# Designing a minibinder for a Pirellulales response regulator receiver

The target was a response regulator receiver protein from Pirellulales, or possibly one domain of it.

Target sequence: MRGWFVVTKRVLDIGNCGPDHYAIRQMLLRQFGAEVEQAHELSDALEILGKAKFDLVLINRKLDIDYSDGMDVLAHLKGDARYRDLPMMLITNFAEHEAAAIAAGAVPGFGKRTLYDDLTVTRLSQFLAS

The site consisted mostly of loops. One target stretch ran from R61 to Y67, and another carried T92, N93 and F94, followed by helical E96 and H97. Target C17, D20, H40, K112 and R113 also bordered the binder, an 81-residue miniprotein.

Starting design: MIEIEELEERIYKFFEEFYEYNGRFYEKLKKKGKKIAEFKKNNLLFAIYEYKGKKFAVIYNIERGYAMVMELEEFERYLKQ

Predicted complex (target, then binder):
Amino acid sequence: MRGWFVVTKRVLDIGNCGPDHYAIRQMLLRQFGAEVEQAHELSDALEILGKAKFDLVLINRKLDIDYSDGMDVLAHLKGDARYRDLPMMLITNFAEHEAAAIAAGAVPGFGKRTLYDDLTVTRLSQFLAS
Amino acid sequence: MIEIEELEERIYKFFEEFYEYNGRFYEKLKKKGKKIAEFKKNNLLFAIYEYKGKKFAVIYNIERGYAMVMELEEFERYLKQ
Repeated sequence: MRGWFVVTKRVLDIGNCGPDHYAIRQMLLRQFGAEVEQAHELSDALEILGKAKFDLVLINRKLDIDYSDGMDVLAHLKGDARYRDLPMMLITNFAEHEAAAIAAGAVPGFGKRTLYDDLTVTRLSQFLAS
Repeated sequence: MIEIEELEERIYKFFEEFYEYNGRFYEKLKKKGKKIAEFKKNNLLFAIYEYKGKKFAVIYNIERGYAMVMELEEFERYLKQ
């Protein structure tokens, strides 16, 4: 019984559609007891980041609101001294986009197809386990 | 160049392997975009929309109510792999 009552981790989920956000939130709650907040784009993400501390940021490859590139959100946040050291994952099933995100400073992430994979839980535990 | 039956199988396989949902953008495409092609077979609706000077492929699973959206050029590139 470790980590359940020590520190609640917080995750910001940027740009996923409602169903994907819900699935991600439920998985993170079940696996880590983490709290998840939703943003839809850079502007509301920055507002949310300014109000609380987060342990991980998830960024959809193509933002659901307007199909803009999640890589631009990643680049903007990594260029911000306040958030440069905050772990960030690009959410995609495409290996080439994950590789590009890692080259841009993200950590290895996951996609919808791998949401429940042991590897996904292992990758997330580096940041969300207590 | 790709037969219709072969194209359908590859679209189905692509949907199962690589899908990324963009439901809000799909609703925007339906309301404000121009549908320029549509093909329905079984539980899949394939459509092409033009919006703000770009073309988007949509794969919609009618039974499950999910939509994948991708820029047409990127979709064609993955489909040819």

Every structure and outcome here was computed, and none was tested at the bench. Each candidate was made from the running best and compared with it.

## Target F94 and its surroundings

The first candidate combined F14Y and F18A in the binder's second helix, and it ranked worse. Both positions still lay against target F94, and A18 made a backbone hydrogen bond to target N93. Next door, however, binder Y19 and E20 lost their hydrogen bonds to the target's T92–N93 segment. Reshaping the aromatic pair may have unsettled that loop.

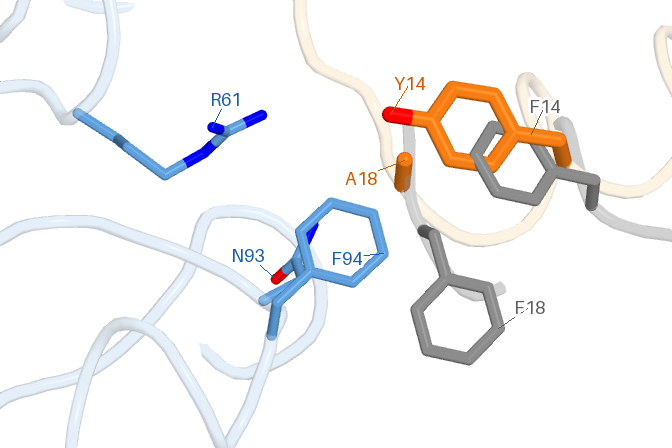
Binder F14Y and F18A near target R61, N93 and F94, with old side chains gray, new ones orange and target residues blue. Each close-up shows one of several predicted models, with close polar atoms joined by dashes; some don't hold up in repeat predictions, and the text doesn't count them.

With F14L and Y21F, the ranking was essentially unchanged, so the starting design stayed. Leucine gave up the contact with target F94, while loop position 21 only grazed target C17, D20 and D64 with either ring. Binder E20 also lost its hydrogen bond to target N93, yet these losses carried no visible net cost.

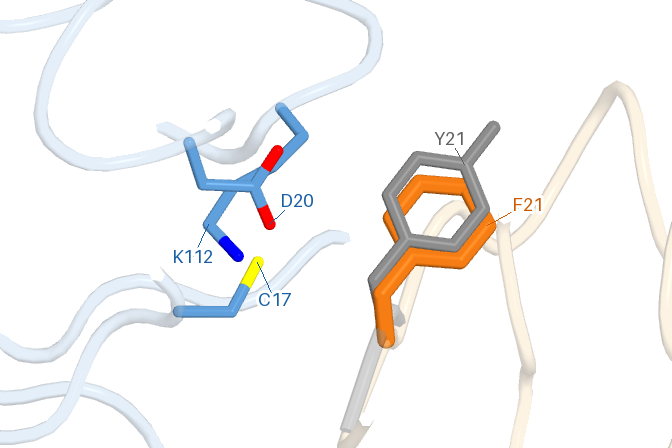
Binder Y21F beside target C17, D20 and K112.

E17R with E74M scored below the running best. Binder E17 had rested against target R113, and E74, in the fourth helix, had made a salt bridge to target R61 and a hydrogen bond to H97. The candidate could not be placed reliably, but an arginine facing an arginine and a lost salt bridge were both plausible liabilities.

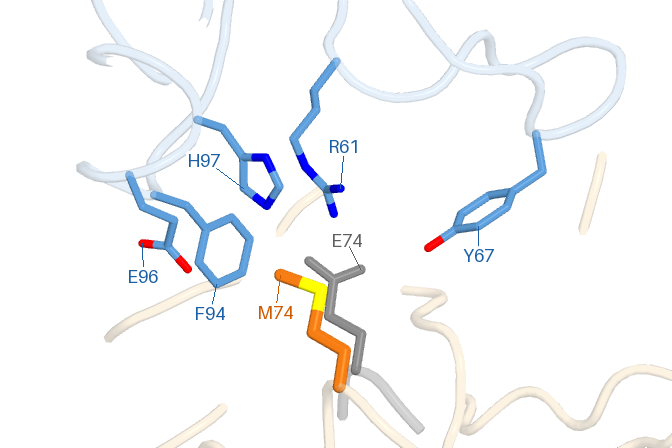
Binder E74M among target R61, Y67, F94, E96 and H97.

Predicted affinity fell with Y78G, also in the fourth helix. The tyrosine had done two jobs, covering target F94 and hydrogen bonding to E96. Glycine did neither, and the neighbouring salt bridge from binder R77 to target E96 disappeared too. A large ring with a polar tip seemed well suited to this boundary between greasy and charged surface.

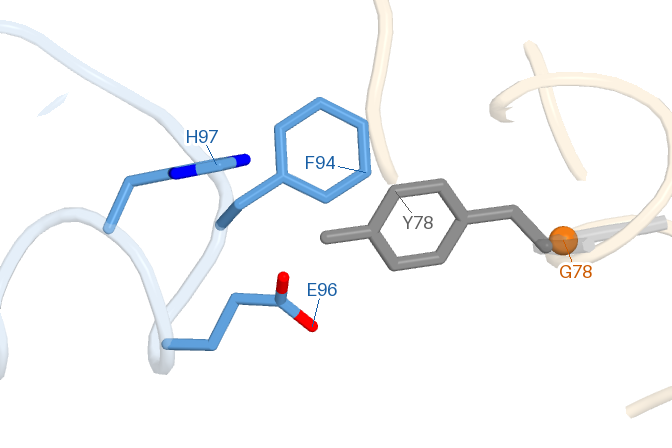
Binder Y78G opposite target F94, E96 and H97.

## The target loop from D64 to Y67

Pairing V69A with E74M ranked far worse and left the binding mode uncertain. Binder V69, in the fourth strand, had touched target Y67. The drop exceeded that of the earlier E74M candidate, so shrinking the valine may have added to the damage, although the partner replacements differed.

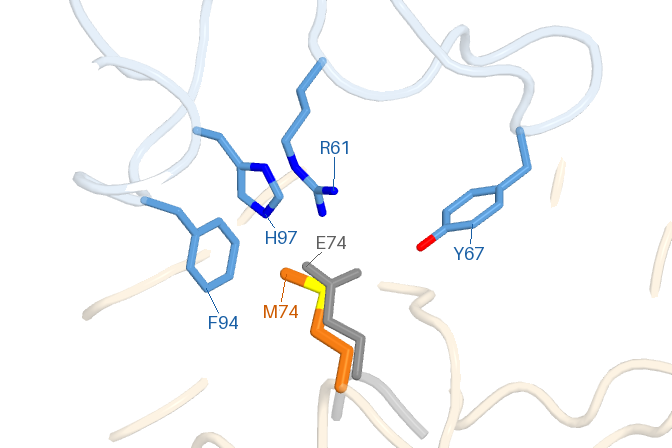
Binder E74M with target R61, Y67, F94 and H97.

R24K and F25L, in the third helix, together scored far below the running best. Binder R24 had hydrogen bonded to target H40 and lain along D64 and I65, while F25 covered target D66 and Y67. Both backbones had bonded to target D64. No dependable pose emerged, perhaps because lysine and leucine lack the flat surfaces of the originals.

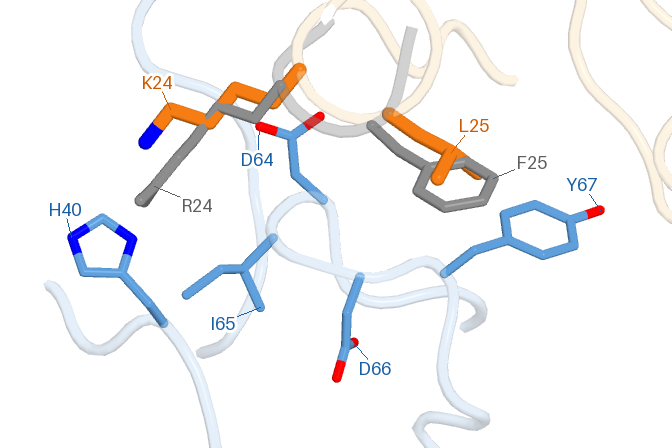
Binder R24K and F25L along target H40, D64, I65, D66 and Y67.

Next came M70I and E71D in the fourth strand, and predicted affinity rose. Binder D71 kept the glutamate's backbone hydrogen bond and packing with target Y67, whereas I70 only brushed the target F94 that methionine had leaned on. The contacts did not explain the gain, though β-branched isoleucine generally suits a strand. Both replacements entered the running best.

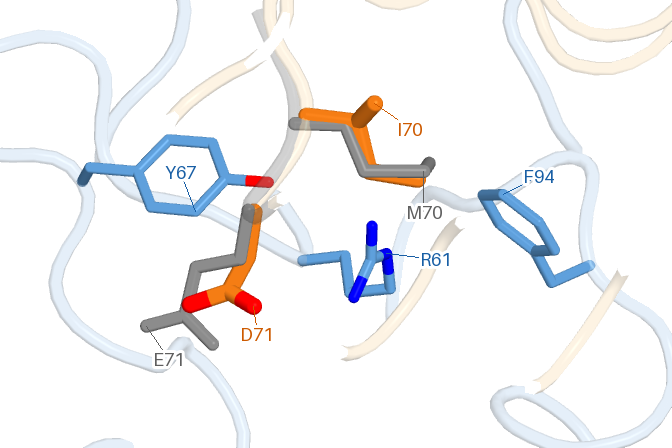
Binder M70I and E71D near target R61, Y67 and F94.

## The charges around target R61

The candidate carrying E20R and E74L ranked far worse. Binder E20, in the loop after the second helix, and E74 had each formed a salt bridge with target R61. The replacements removed both acids and introduced a positive charge, which probably explains why no convincing pose was found.

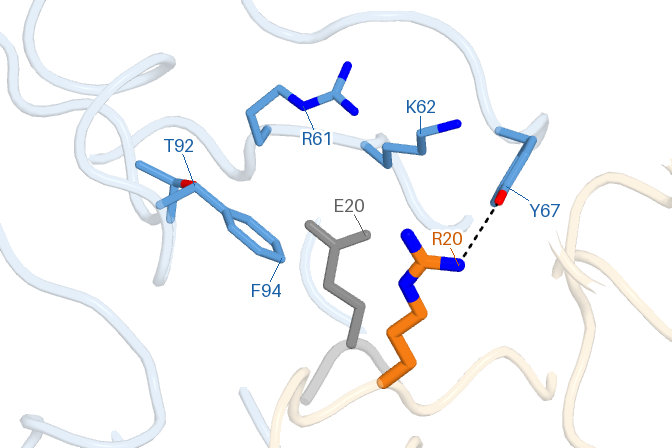
Binder E20R near target R61, K62, Y67, T92 and F94.

For E20W with F56D, predicted affinity dropped steeply, again without a trustworthy pose. Tryptophan could not replace the salt bridge to target R61. Aspartate put a charge in the third strand where binder F56 had met the ring of target Y67. Either could have been responsible.

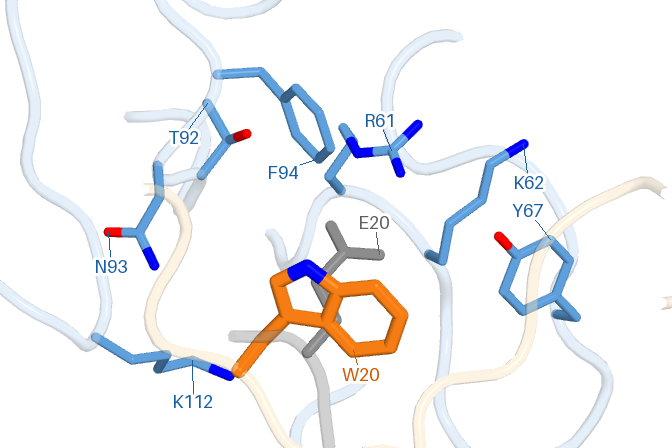
Binder E20W, laid onto the earlier design's pose, among target R61, K62, Y67, T92, N93, F94 and K112.

E74R alone scored far below the running best. The glutamate had engaged target R61 and H97, and the charge reversal left no reliable placement. Target E96 was close enough to make arginine look reasonable, but pairing with R61 apparently mattered more.

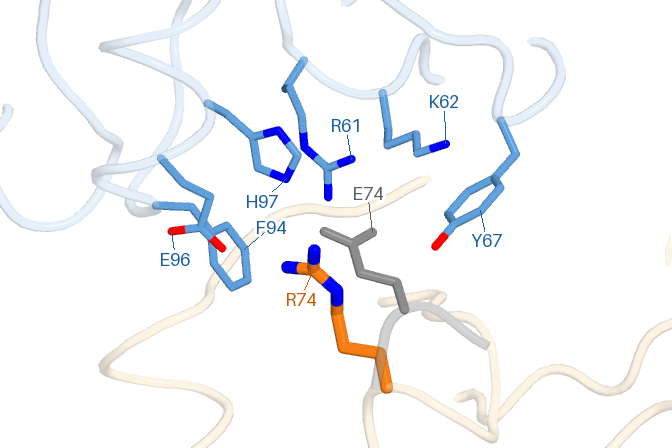
Binder E74R amid target R61, K62, Y67, F94, E96 and H97.

On its own, E20R ranked worse. The arginine abandoned target R61 and F94 and merely skimmed target D20. Binder N22 lost its hold on target K62 and Y67, and binder E17 its backbone bond to target R113. Reversing this charge seemed to disturb the whole loop, though it cost less than the reversal at position 74.

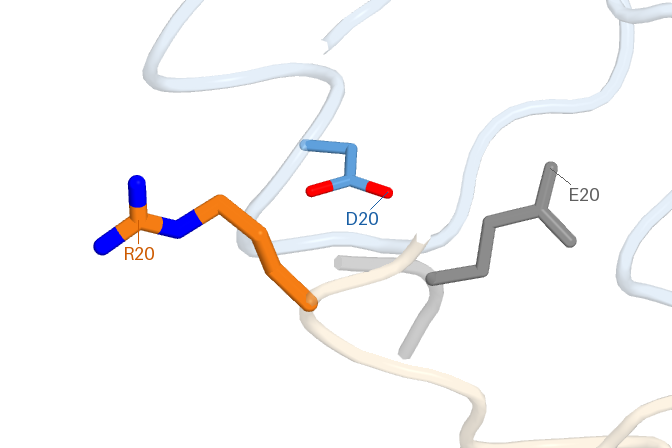
Binder E20R near target D20, with the old binder laid onto the new pose.

F18W with E74S sent predicted affinity sharply down. Tryptophan retained the backbone bond to target N93 and contact with F94, but binder F14 lost its own contact with that ring, possibly through crowding. Serine, short and uncharged, made no lasting contact with target R61 or H97.

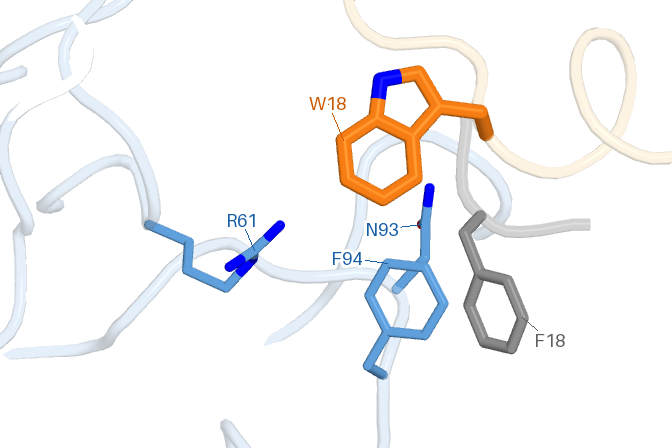
Binder F18W beside target R61, N93 and F94.

## Across the site, from target F94 to D20

The single replacement F14M scored below the running best. Methionine did not stay against target F94 as phenylalanine had, suggesting that ring-to-ring contact helped. Leucine had lost the same contact without a net penalty, but Y21F might have compensated there.

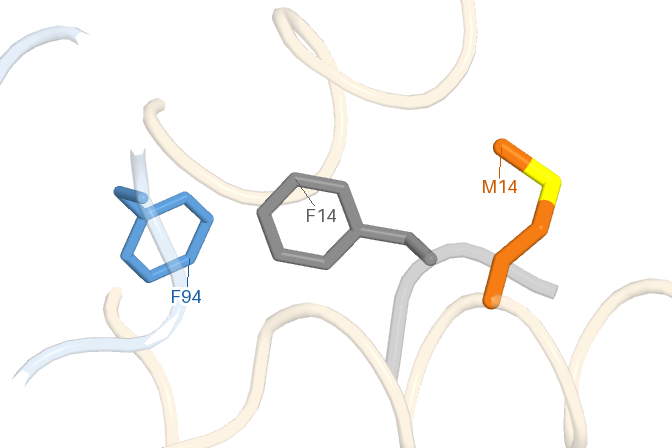
Binder F14M opposite target F94.

F14I with F25Y also ranked worse. Isoleucine likewise lost contact with target F94. Binder Y25 preserved the phenylalanine's contacts with target D64, D66 and Y67, although binder K28 no longer bonded to the backbone of target I65.

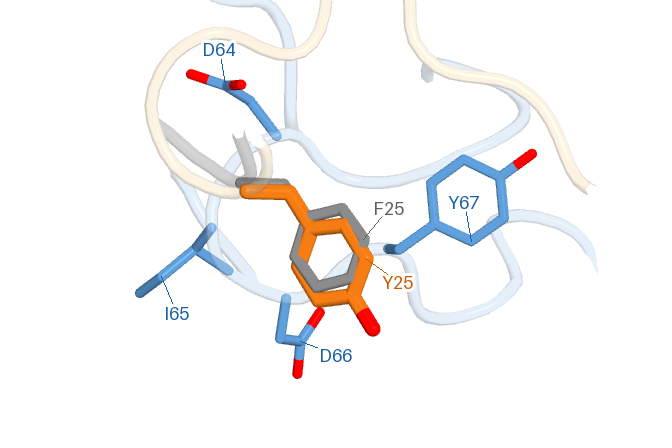
Binder F25Y along target D64, I65, D66 and Y67.

Predicted affinity rose with Y21H, which joined the running best. Tyrosine had only grazed the target, whereas histidine settled against target D20 and hydrogen bonded to it. The smaller ring probably put a donor at the right distance from the carboxylate, something the phenylalanine tried earlier could not offer.

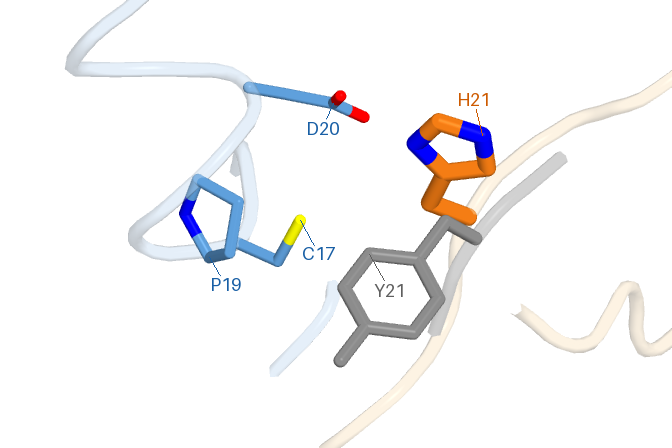
Binder Y21H beside target C17, P19 and D20.

F25L by itself ranked far worse. Leucine still touched target Y67 but lost the packing on D66 and the backbone-to-backbone bond with D64, and binder V69 came away from target Y67. The aromatic side chain apparently held the main chain in position, so this replacement could have accounted for the earlier drop with R24K.

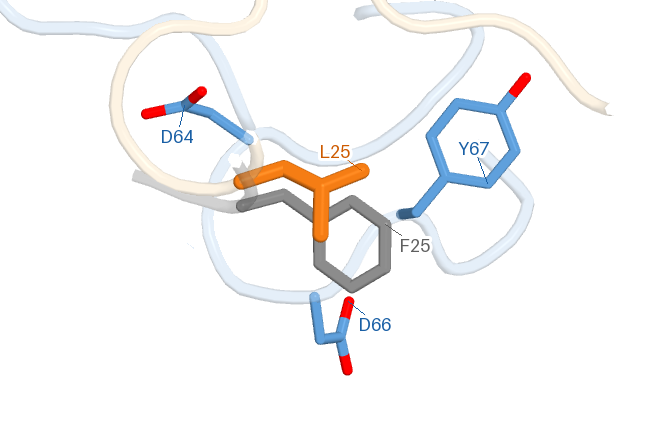
Binder F25L near target D64, D66 and Y67.

Combining F25Y and E74D scored far below the running best. Both kept their predecessors' contacts, including the salt bridge to target R61. Elsewhere, binder Y19 and Y78 lost hydrogen bonds to target N93 and E96, and binder K54 approached the like-charged target K62. The shorter acid may have pulled the binder out of alignment, but the tyrosine could not be ruled out.

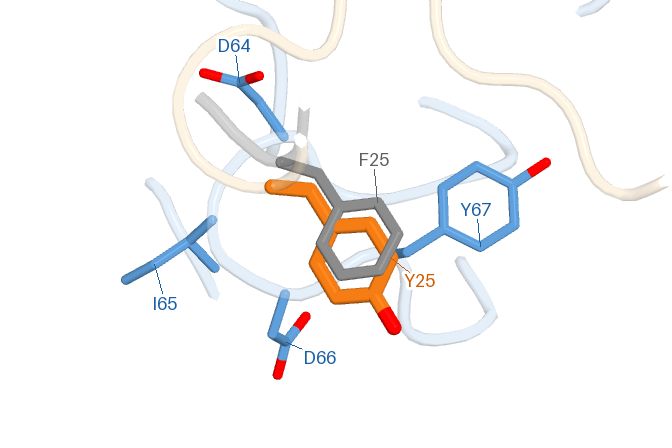
Binder F25Y against target D64, I65, D66 and Y67.

With H21V and I70L, predicted affinity fell a long way. Valine traded the hydrogen bond to target D20 for packing on target K62, D64 and Y67. Leucine lost the contact with target F94 that binder I70 made in the running best. Their separate costs remained unknown.

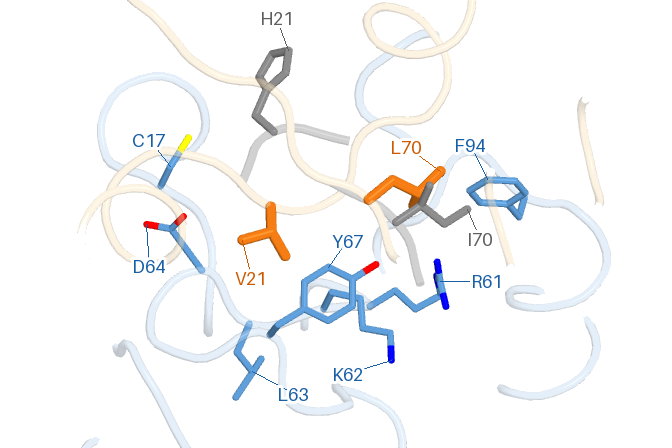
Binder H21V and I70L with target C17, R61, K62, L63, D64, Y67 and F94.

Y12K with G23P scored above the running best, and both were kept. Position 12, in the second helix, had no lasting target contact before or after. At the start of the third helix, proline exchanged glycine's backbone bond to target D64 for packing on C17 and D64. Proline can also stiffen a helix's first turn, though its contribution was not separated from the lysine's.

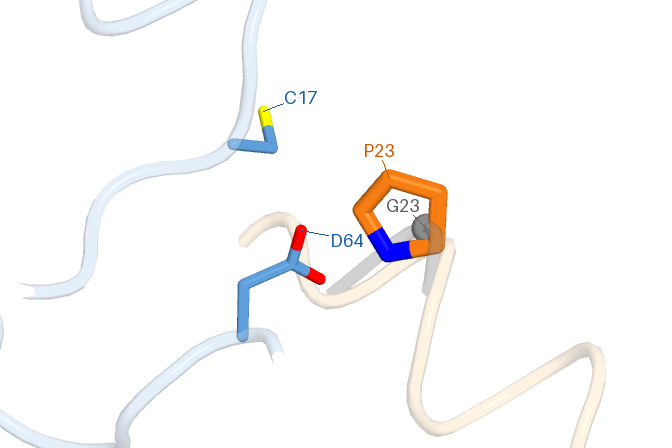
Binder G23P beside target C17 and D64.

## The whole interface

That candidate was the overall best, carrying Y12K, Y21H, G23P, M70I and E71D. It ranked far better than the starting design, and its interface was predicted with confidence.

Final design: MIEIEELEERIKKFFEEFYEHNPRFYEKLKKKGKKIAEFKKNNLLFAIYEYKGKKFAVIYNIERGYAMVIDLEEFERYLKQ

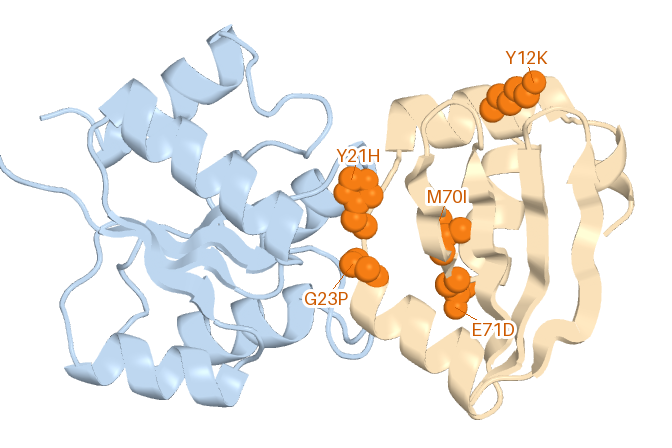
The final complex, with the target pale blue, the binder pale orange and side chains that differ from the start as orange spheres.

## What this target wants from a binder

The predictions favored glutamates at binder positions 20 and 74, both paired with target R61. Around target F94, they favored binder F14, F18 and Y78, with Y78 and R77 also engaging target E96. Along the target's D64–Y67 loop, binder F25 was the best-supported anchor, accompanied by R24 and F56, which were only changed in pairs.

A small hydrogen-bonding ring, histidine, was favored at binder position 21, facing target D20. Binder P23, K12, I70 and D71 were favored in combination, without individual proof.

The predictions argued against positive charge facing target R61, against stripping binder position 78 of its ring, and against leucine at 25 or methionine at 14. Every candidate that altered binder E74 ranked worse, even the one with aspartate.